The target is cytochrome c oxidase assembly factor 6 homolog, from Endopterygota.

Target sequence: MSFPSKEERLNCWGSRDKYWKCLDSKSETECKELRKQYEKFCSPQWVKHFDRKREYLKFKEKIEQEGDKSTINSPDDETNHQSKDIV

Starting minibinder: QKKKISKDLLKEVLKLLKKIKQEKKELKKEMKKVLKKAEKSGEDPEDPDDLKELIIDYKETYKELVKTAYKALKKAGDEEAIEILKKFLDQIRQ

Predicted structure:
């Protein structure tokens, strides 16, 4: 098996998730202690990768929200966050 | 239509692709060291599976970012940004 153990994933990925959740509402400075825990449990290589992956996920989230808003504003969908076709 | 937004998105994508590529390159160097150490000792490489998984995940993140970027730029109709992205990808090939 080439996957990390369940225990390793719980520690590293769990601390990552807490840090990511903090960043959703606070600055990097305000989340500094959670960053230290994340760096403690995850290898430096995984930390770098997850940092880049978060940047990608935030970019994807922005695209999906802006696509909904700027393509055709909710004239016929349930809410403003609906997926829309872009012609 | 979304020209200003696609221009900003393109800049963000290019910056992120560059970071991902550089970090993947560093991982590949680390993998070479692990494999070379194993070759010298005549044993199986130490812990290569973690590095392999990391490299695979970088490749997937890179692919998804490129796919997402093209999709967004096509929706915006920004042919110039699409060409810029294409040239950039040719420059930094894995």
């Amino acid at each position: 098996m080439s996957f990390p153990s369940k225990e390793e994933r719980l520690n590293c990925w769990g601390s990552r998730d807490k840090y990511w959740k903090c960043l959703d509402s606070k600055s990097e400075t305000e989340c500094k202690e959670l960053r230290k825990q994340y760096e403690k449990f995850c290898s430096p290589q995984w930390v770098k990768h997850f940092d880049r992956k978060r940047e990608y996920l935030k970019f994807k989230e922005k695209i999906e929200q802006e696509g909904d808003k700027s393509t055709i504003n909710s004239p016929d969908d349930e809410t403003n966050h609906q997926s829309k076709d872009i012609v | 239509q979304k020209k200003k937004i696609s221009k900003d998105l393109l800049k963000e994508v290019l910056k992120l692709l560059k970071k991902i590529k550089q970090e993947k390159k560093e991982l590949k160097k680390e993998m070479k060291k692990v494999l070379k150490k194993a070759e010298k000792s005549g044993e199986d490489p130490e812990d290569p599976d973690d590095l392999k998984e990391l490299i695979i995940d970088y490749k997937e993140t890179y692919k998804e970012l490129v796919k997402t970027a093209y999709k967004a730029l096509k929706k915006a109709g920004d042919e110039e940004a699409i060409e810029i992205l294409k040239k950039f990808l040719d420059q930094i090939r894995q």

All structures here are modeled, so every effect on binding is a prediction rather than a measurement.

## Positions 64 and 65

What happens when the binder's Glu64 goes to Phe and Leu65 to Arg? Both sit in its second helix against the target's Tyr56, and Leu65 also meets target Phe59. The variant ranks far worse, with no reliable placement on the target. Putting a charge against aromatic rings may be costly, though neither mutation is tested alone.

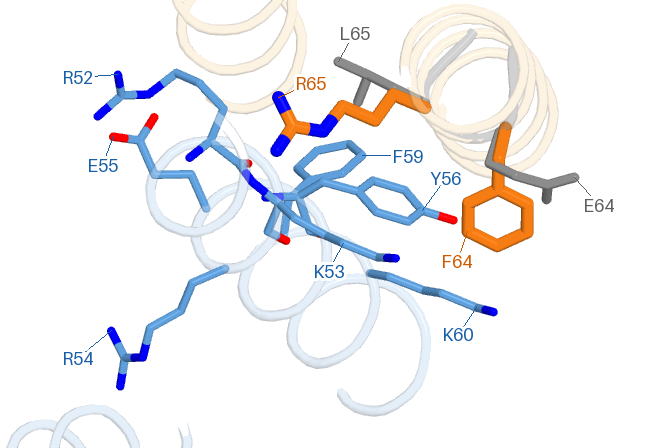
Leu65 to Arg and Glu64 to Phe, overlaid on the earlier pose near Tyr56 and Phe59, with old side chains gray, new ones orange and target residues blue. These views use one predicted model apiece and draw its polar contacts as dashes; a bond that most other predictions lack is treated as absent in the text.

## Positions 9, 16 and 72

How do Leu9 to Ala, Leu16 to Tyr and Ala72 to Leu fare? In the first helix, Leu9 rests on the target's Phe59 and Ile63, and Leu16 on its Glu55; Ala72, in the second, meets Ile63. The predicted effect is about neutral, so the starting design remains the running best. As the binder shifts, Ala9 only grazes the target, Tyr16 reaches Phe59 and Leu72 keeps Ile63. Packing gains and losses may cancel.

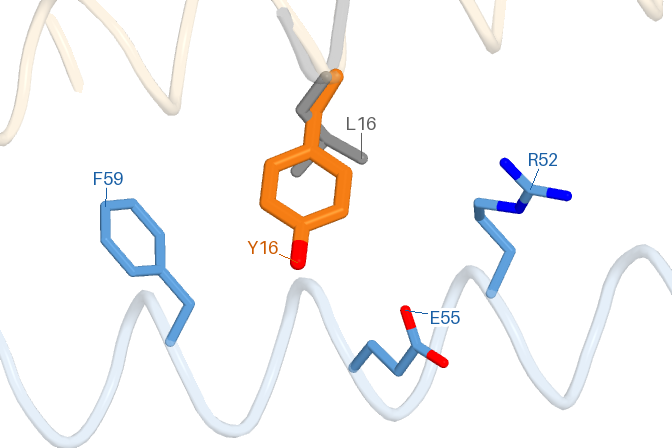
Leu16 to Tyr near target Arg52, Glu55 and Phe59, with the old binder overlaid on the new pose.

## Positions 27, 50 and 64

What comes of Leu27 to Gln, Asp50 to Gln and Glu64 to Ile? Leu27 lies against the target's Gln45, Asp50 hydrogen-bonds to its Trp46, and Glu64 touches its Tyr56. The set is predicted to destabilize the complex. Ile64 adds target Lys60, but both glutamines hardly reach their partners, and binder Glu30 loses its hydrogen bond to Gln45. Looser contact around Gln45 and Trp46 is a plausible cause.

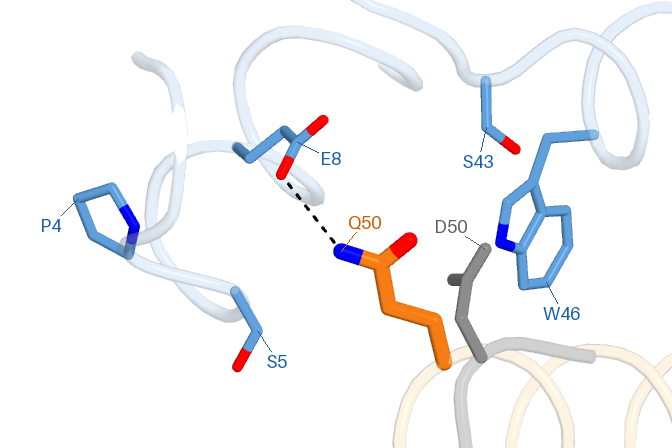
Asp50 to Gln near target Pro4, Ser43 and Trp46.

## Positions 2, 23 and 75

Do Lys2 to Ser, Glu23 to Tyr and Lys75 to Ile change the ranking? The lysines have little or no target contact, while Glu23 touches the target's Lys48 and forms a salt bridge with its Arg52. The design ranks about the same. Tyr23 lies along target Lys48, His49 and Arg52 and hydrogen-bonds to the backbone of Gln45, perhaps making up for the lost charge pair.

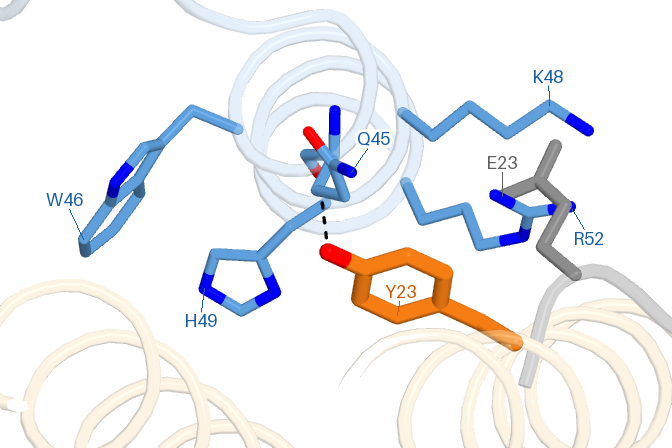
Glu23 to Tyr among target Gln45, Lys48, His49 and Arg52.

## Positions 26 and 65

What about Glu26 to Gln with Leu65 to Gln? Glu26 pairs with the target's Lys48, and Leu65 covers its Tyr56 and Phe59. The predicted effect is negative, and the binder's position becomes uncertain. Both polar replacements of Leu65 have now fared poorly, suggesting a hydrophobic site, although removing Glu26's charge could also matter.

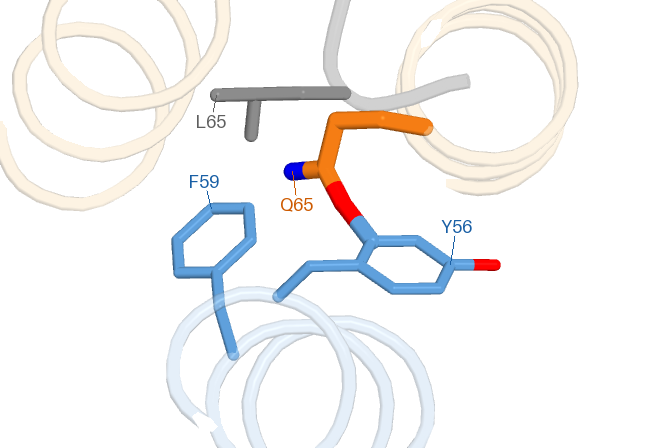
Leu65 to Gln beside target Tyr56 and Phe59.

## Positions 16, 49 and 69

Where do Leu16 to His, Asp49 to Leu and Ala69 to Leu lead? Leu16 touches the target's Glu55, Asp49 just brushes its Ser2, and Ala69 has no steady partner. The ranking hardly moves. His16 hydrogen-bonds to the backbone of target Arg52, and Leu69 reaches target Ile63. Lost salt bridges to the target's Glu55 and Lys62 may offset these gains.

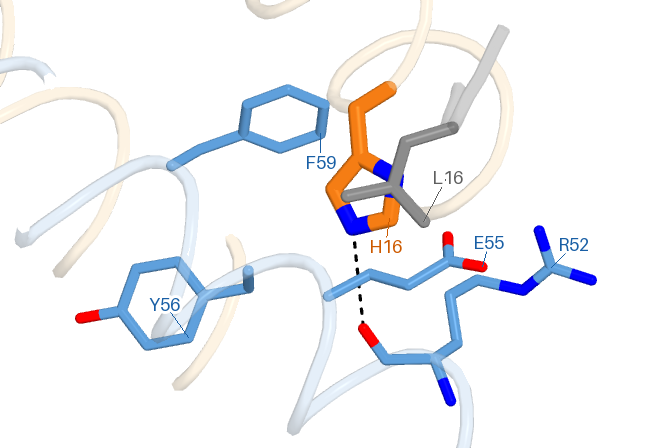
Leu16 to His among target Arg52, Glu55, Tyr56 and Phe59.

## Positions 12, 50 and 57

How does the binder respond to Glu12 to Leu, Asp50 to Gly and Asp57 to Glu? On the target, Glu12 touches Phe59 and pairs with Lys62, Asp50 hydrogen-bonds to Trp46, and Asp57 bonds to His49 and Lys53. Predicted stability is essentially unchanged. Leu12 keeps Phe59, Gly50 barely meets Trp46, and Glu57 retains the Lys53 salt bridge. New backbone hydrogen bonds from binder Asp47 and Asp49 may compensate for the lost polar contacts.

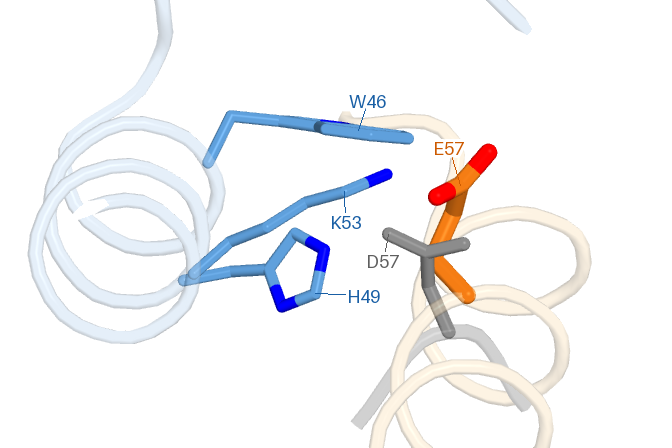
Asp57 to Glu beside target Trp46, His49 and Lys53.

## Position 54

What does Leu54 to Tyr do alone? This second-helix leucine nestles among the target's Gln45, Trp46 and His49. The mutation is predicted to destabilize the complex greatly, and no dependable pose emerges. A large, rigid ring probably fits this spot poorly.

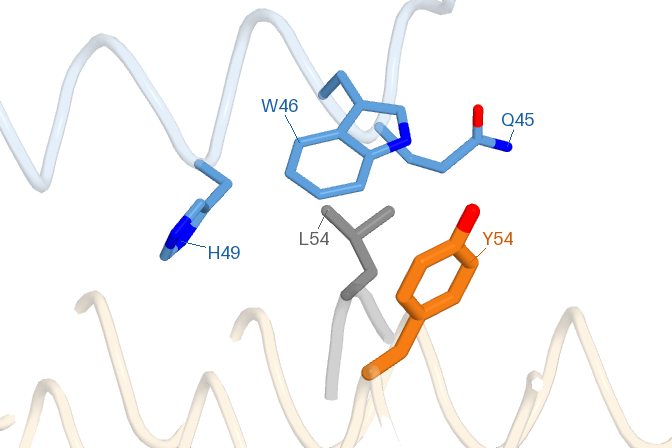
Leu54 to Tyr, overlaid on the earlier pose by target Gln45, Trp46 and His49.

## Positions 13, 54 and 75

And Val13 to Leu, Leu54 to Gly and Lys75 to Met? Val13 touches the target's Phe59, Leu54 sits by its Trp46 and His49, and Lys75 has no steady contact. This variant ranks far worse, and its placement is unclear. Glycine would leave a gap and could loosen the helix, though the other mutations may share responsibility.

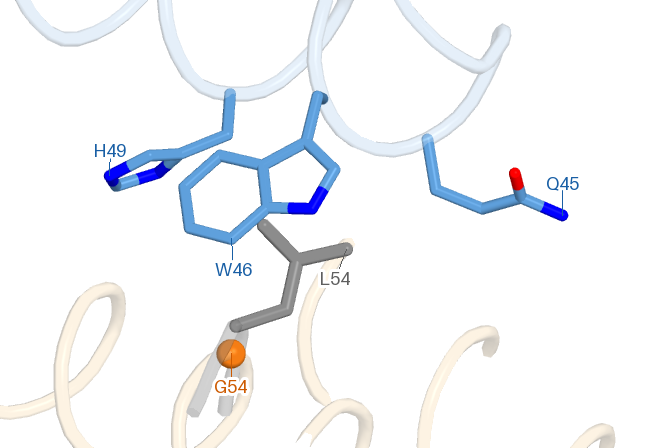
Leu54 to Gly, overlaid on the earlier pose by target Gln45, Trp46 and His49.

## Positions 5, 54 and 75

How does Leu54 to Tyr behave alongside Ile5 to His and Lys75 to Tyr? Leu54 meets the target's Gln45, Trp46 and His49, Ile5 skims its Glu66, and Lys75 is unengaged. The predicted effect is negative. In a shifted pose, Tyr54 keeps Trp46 and His49 but loses Gln45, while Tyr75 hydrogen-bonds to target Ser70. The ring can evidently be accommodated, but probably at a price.

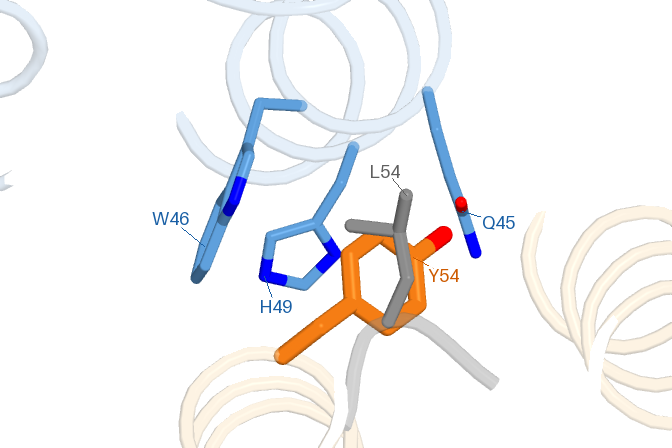
Leu54 to Tyr against target Gln45, Trp46 and His49.

## Position 19

What follows from Lys19 to Gly? This first-helix lysine forms a salt bridge with the target's Glu55 but also lies against its positively charged Arg52. The mutation is predicted to stabilize the complex, giving a new running best. Gly19 makes a backbone hydrogen bond to Arg52, and the binder shifts so that its Glu23 hydrogen-bonds to target His49. Relief from charge repulsion and crowding likely outweighs the lost salt bridge.

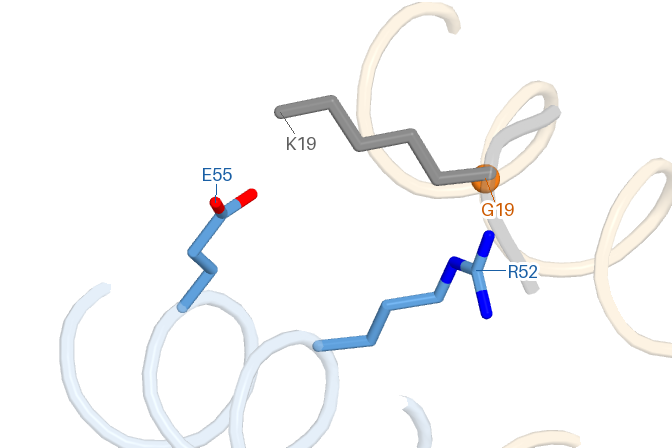
Lys19 to Gly beside target Arg52 and Glu55.

## Positions 23, 50 and 68

With Gly19 in place, what do Glu23 to Asp, Asp50 to Ser and Thr68 to Met bring? On the target, Glu23 bonds to His49 and Arg52, Asp50 to Trp46, and Thr68 now touches Phe59, Lys60 and Ile63. The result ranks far worse than the running best. The shorter Asp23 loses His49 but pairs with target Lys48 and Arg52, Ser50 keeps its hydrogen bond, and Met68 adds target Tyr56. These contacts do not readily explain so large a drop.

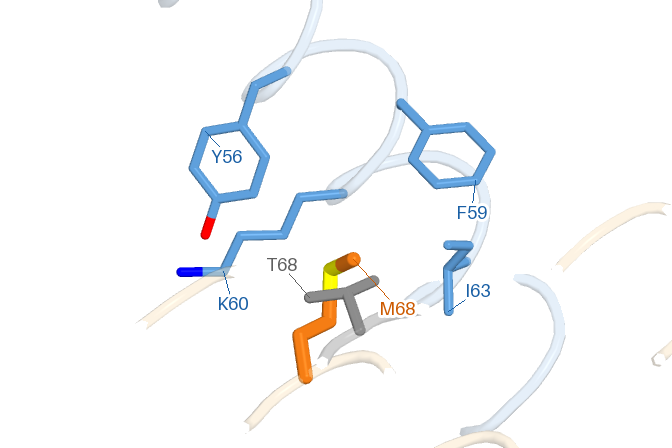
Thr68 to Met among target Tyr56, Phe59, Lys60 and Ile63.

## Position 54 again

Does Leu54 to Ile make a difference? The leucine still lies among the target's Gln45, Trp46 and His49. The variant ranks worse. Isoleucine has the same partners, but the binder shifts, its Leu16 leaving target Tyr56 and its Asp57 leaving Trp46. Branching closer to the backbone may alter how the helix sits.

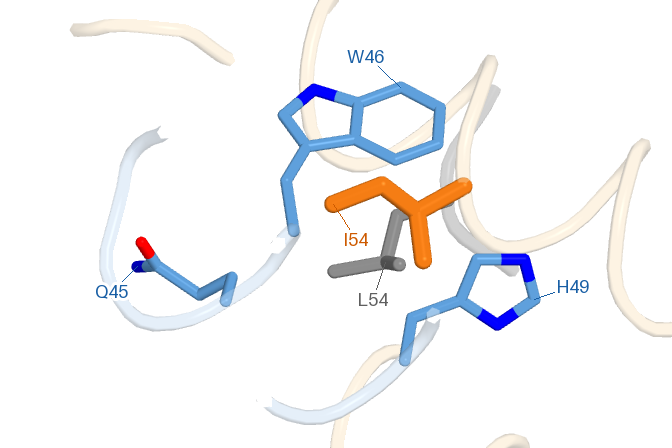
Leu54 to Ile beside target Gln45, Trp46 and His49.

## Positions 54 and 61

What if Leu54 to Ile comes with Thr61 to Met? Leu54 has the partners just described, and Thr61, two turns along, touches the target's Lys53 and Tyr56. The predicted effect is positive, and both mutations join the running best. Met61 extends to target Arg52, while binder Ile20 and Leu27 regain target Arg52 and Gln45. Since Ile54 alone ranks worse, methionine makes the difference here, probably by filling space that threonine cannot reach.

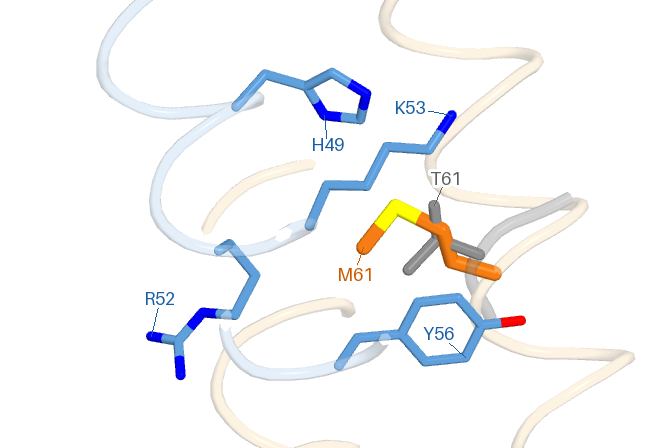
Thr61 to Met near target His49, Arg52, Lys53 and Tyr56, with the old binder overlaid on the new pose.

## Positions 12, 27 and 58

How do Glu12 to Gln, Leu27 to Phe and Tyr58 to Ala compare? Glu12 pairs with the target's Lys62, Leu27 touches its Gln45, and Tyr58 leans on its His49. Together they are predicted to destabilize the complex sharply. Gln12 loses the salt bridge, Phe27 adds target Lys48, and Ala58 scarcely reaches His49. Earlier variants lose that bridge without dropping, so the missing tyrosine or bulkier Phe27 seems a likelier cause.

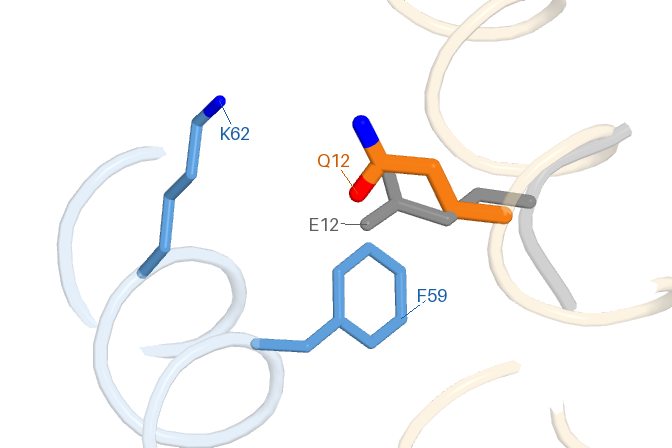
Glu12 to Gln beside target Phe59 and Lys62.

## Positions 49, 60 and 68

What is the effect of Asp49 to Glu, Glu60 to Phe and Thr68 to Met? The first two positions have no steady target contact, and Thr68 now meets only the target's Ile63. The design ranks better and becomes the running best, with all three mutations. Glu49 stays unengaged, Phe60 grazes target Tyr56, and Met68 lies on that tyrosine and target Lys60. Extra nonpolar cover may help, but no mutation is isolated, and Met68 also appears in an earlier step that ranks far worse.

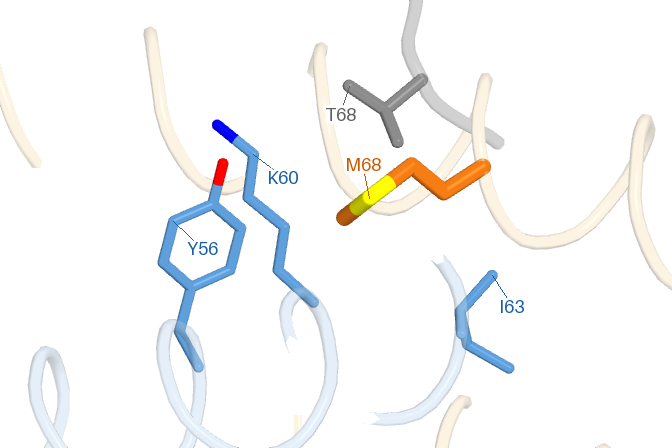
Thr68 to Met near target Tyr56, Lys60 and Ile63.

## Position 42

Does Gly42 to Pro matter? The glycine sits in the loop between the binder's helices, with no lasting target contact. The predicted effect is negligible, and the running best stays. Proline makes no steady contact either, and any loop stiffening appears to count for little.

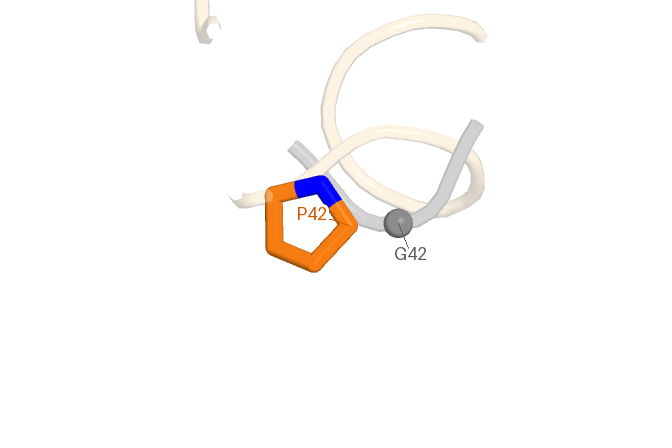
Gly42 to Pro, with no target residue near enough to be drawn.

## What the target wants

The best design overall is: QKKKISKDLLKEVLKLLKGIKQEKKELKKEMKKVLKKAEKSGEDPEDPEDLKEIIIDYKFMYKELVKMAYKALKKAGDEEAIEILKKFLDQIRQ

It carries Gly19, Glu49, Ile54, Phe60, Met61 and Met68, ranks far better than the start, and has a confidently predicted interface.

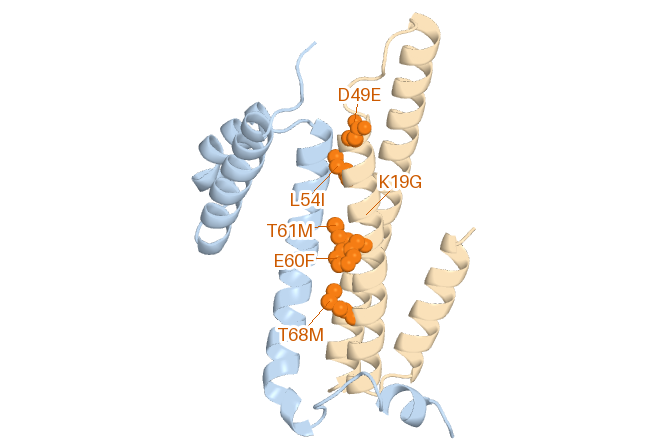
The final complex, with the target pale blue, the binder pale orange and side chains that differ from the start as orange spheres.

The predictions favor nonpolar side chains along the target's Tyr56, Phe59 and Ile63, supplied by binder Leu9, Val13, Leu16, Leu65 and Met68. Methionine at 61 extends this cover toward target His49 and Arg52. The target's Gln45, Trp46 and His49 suit a medium aliphatic residue at binder position 54, either leucine or, alongside Met61, isoleucine, with Leu27 and Tyr58 nearby.

Acidic binder residues meet the target's positive charges: Glu12 pairs with Lys62, Glu23 with Arg52, Glu26 with Lys48, Asp50 and Glu53 with Arg9, and Asp57 with Lys53. Some appear replaceable when other contacts compensate. At binder position 19, facing target Arg52, glycine is favored over lysine.

The predictions disfavor tyrosine at binder position 54. From combined mutations only, they also caution against glycine there, polar or charged residues at 65, and trimming Tyr58 to alanine.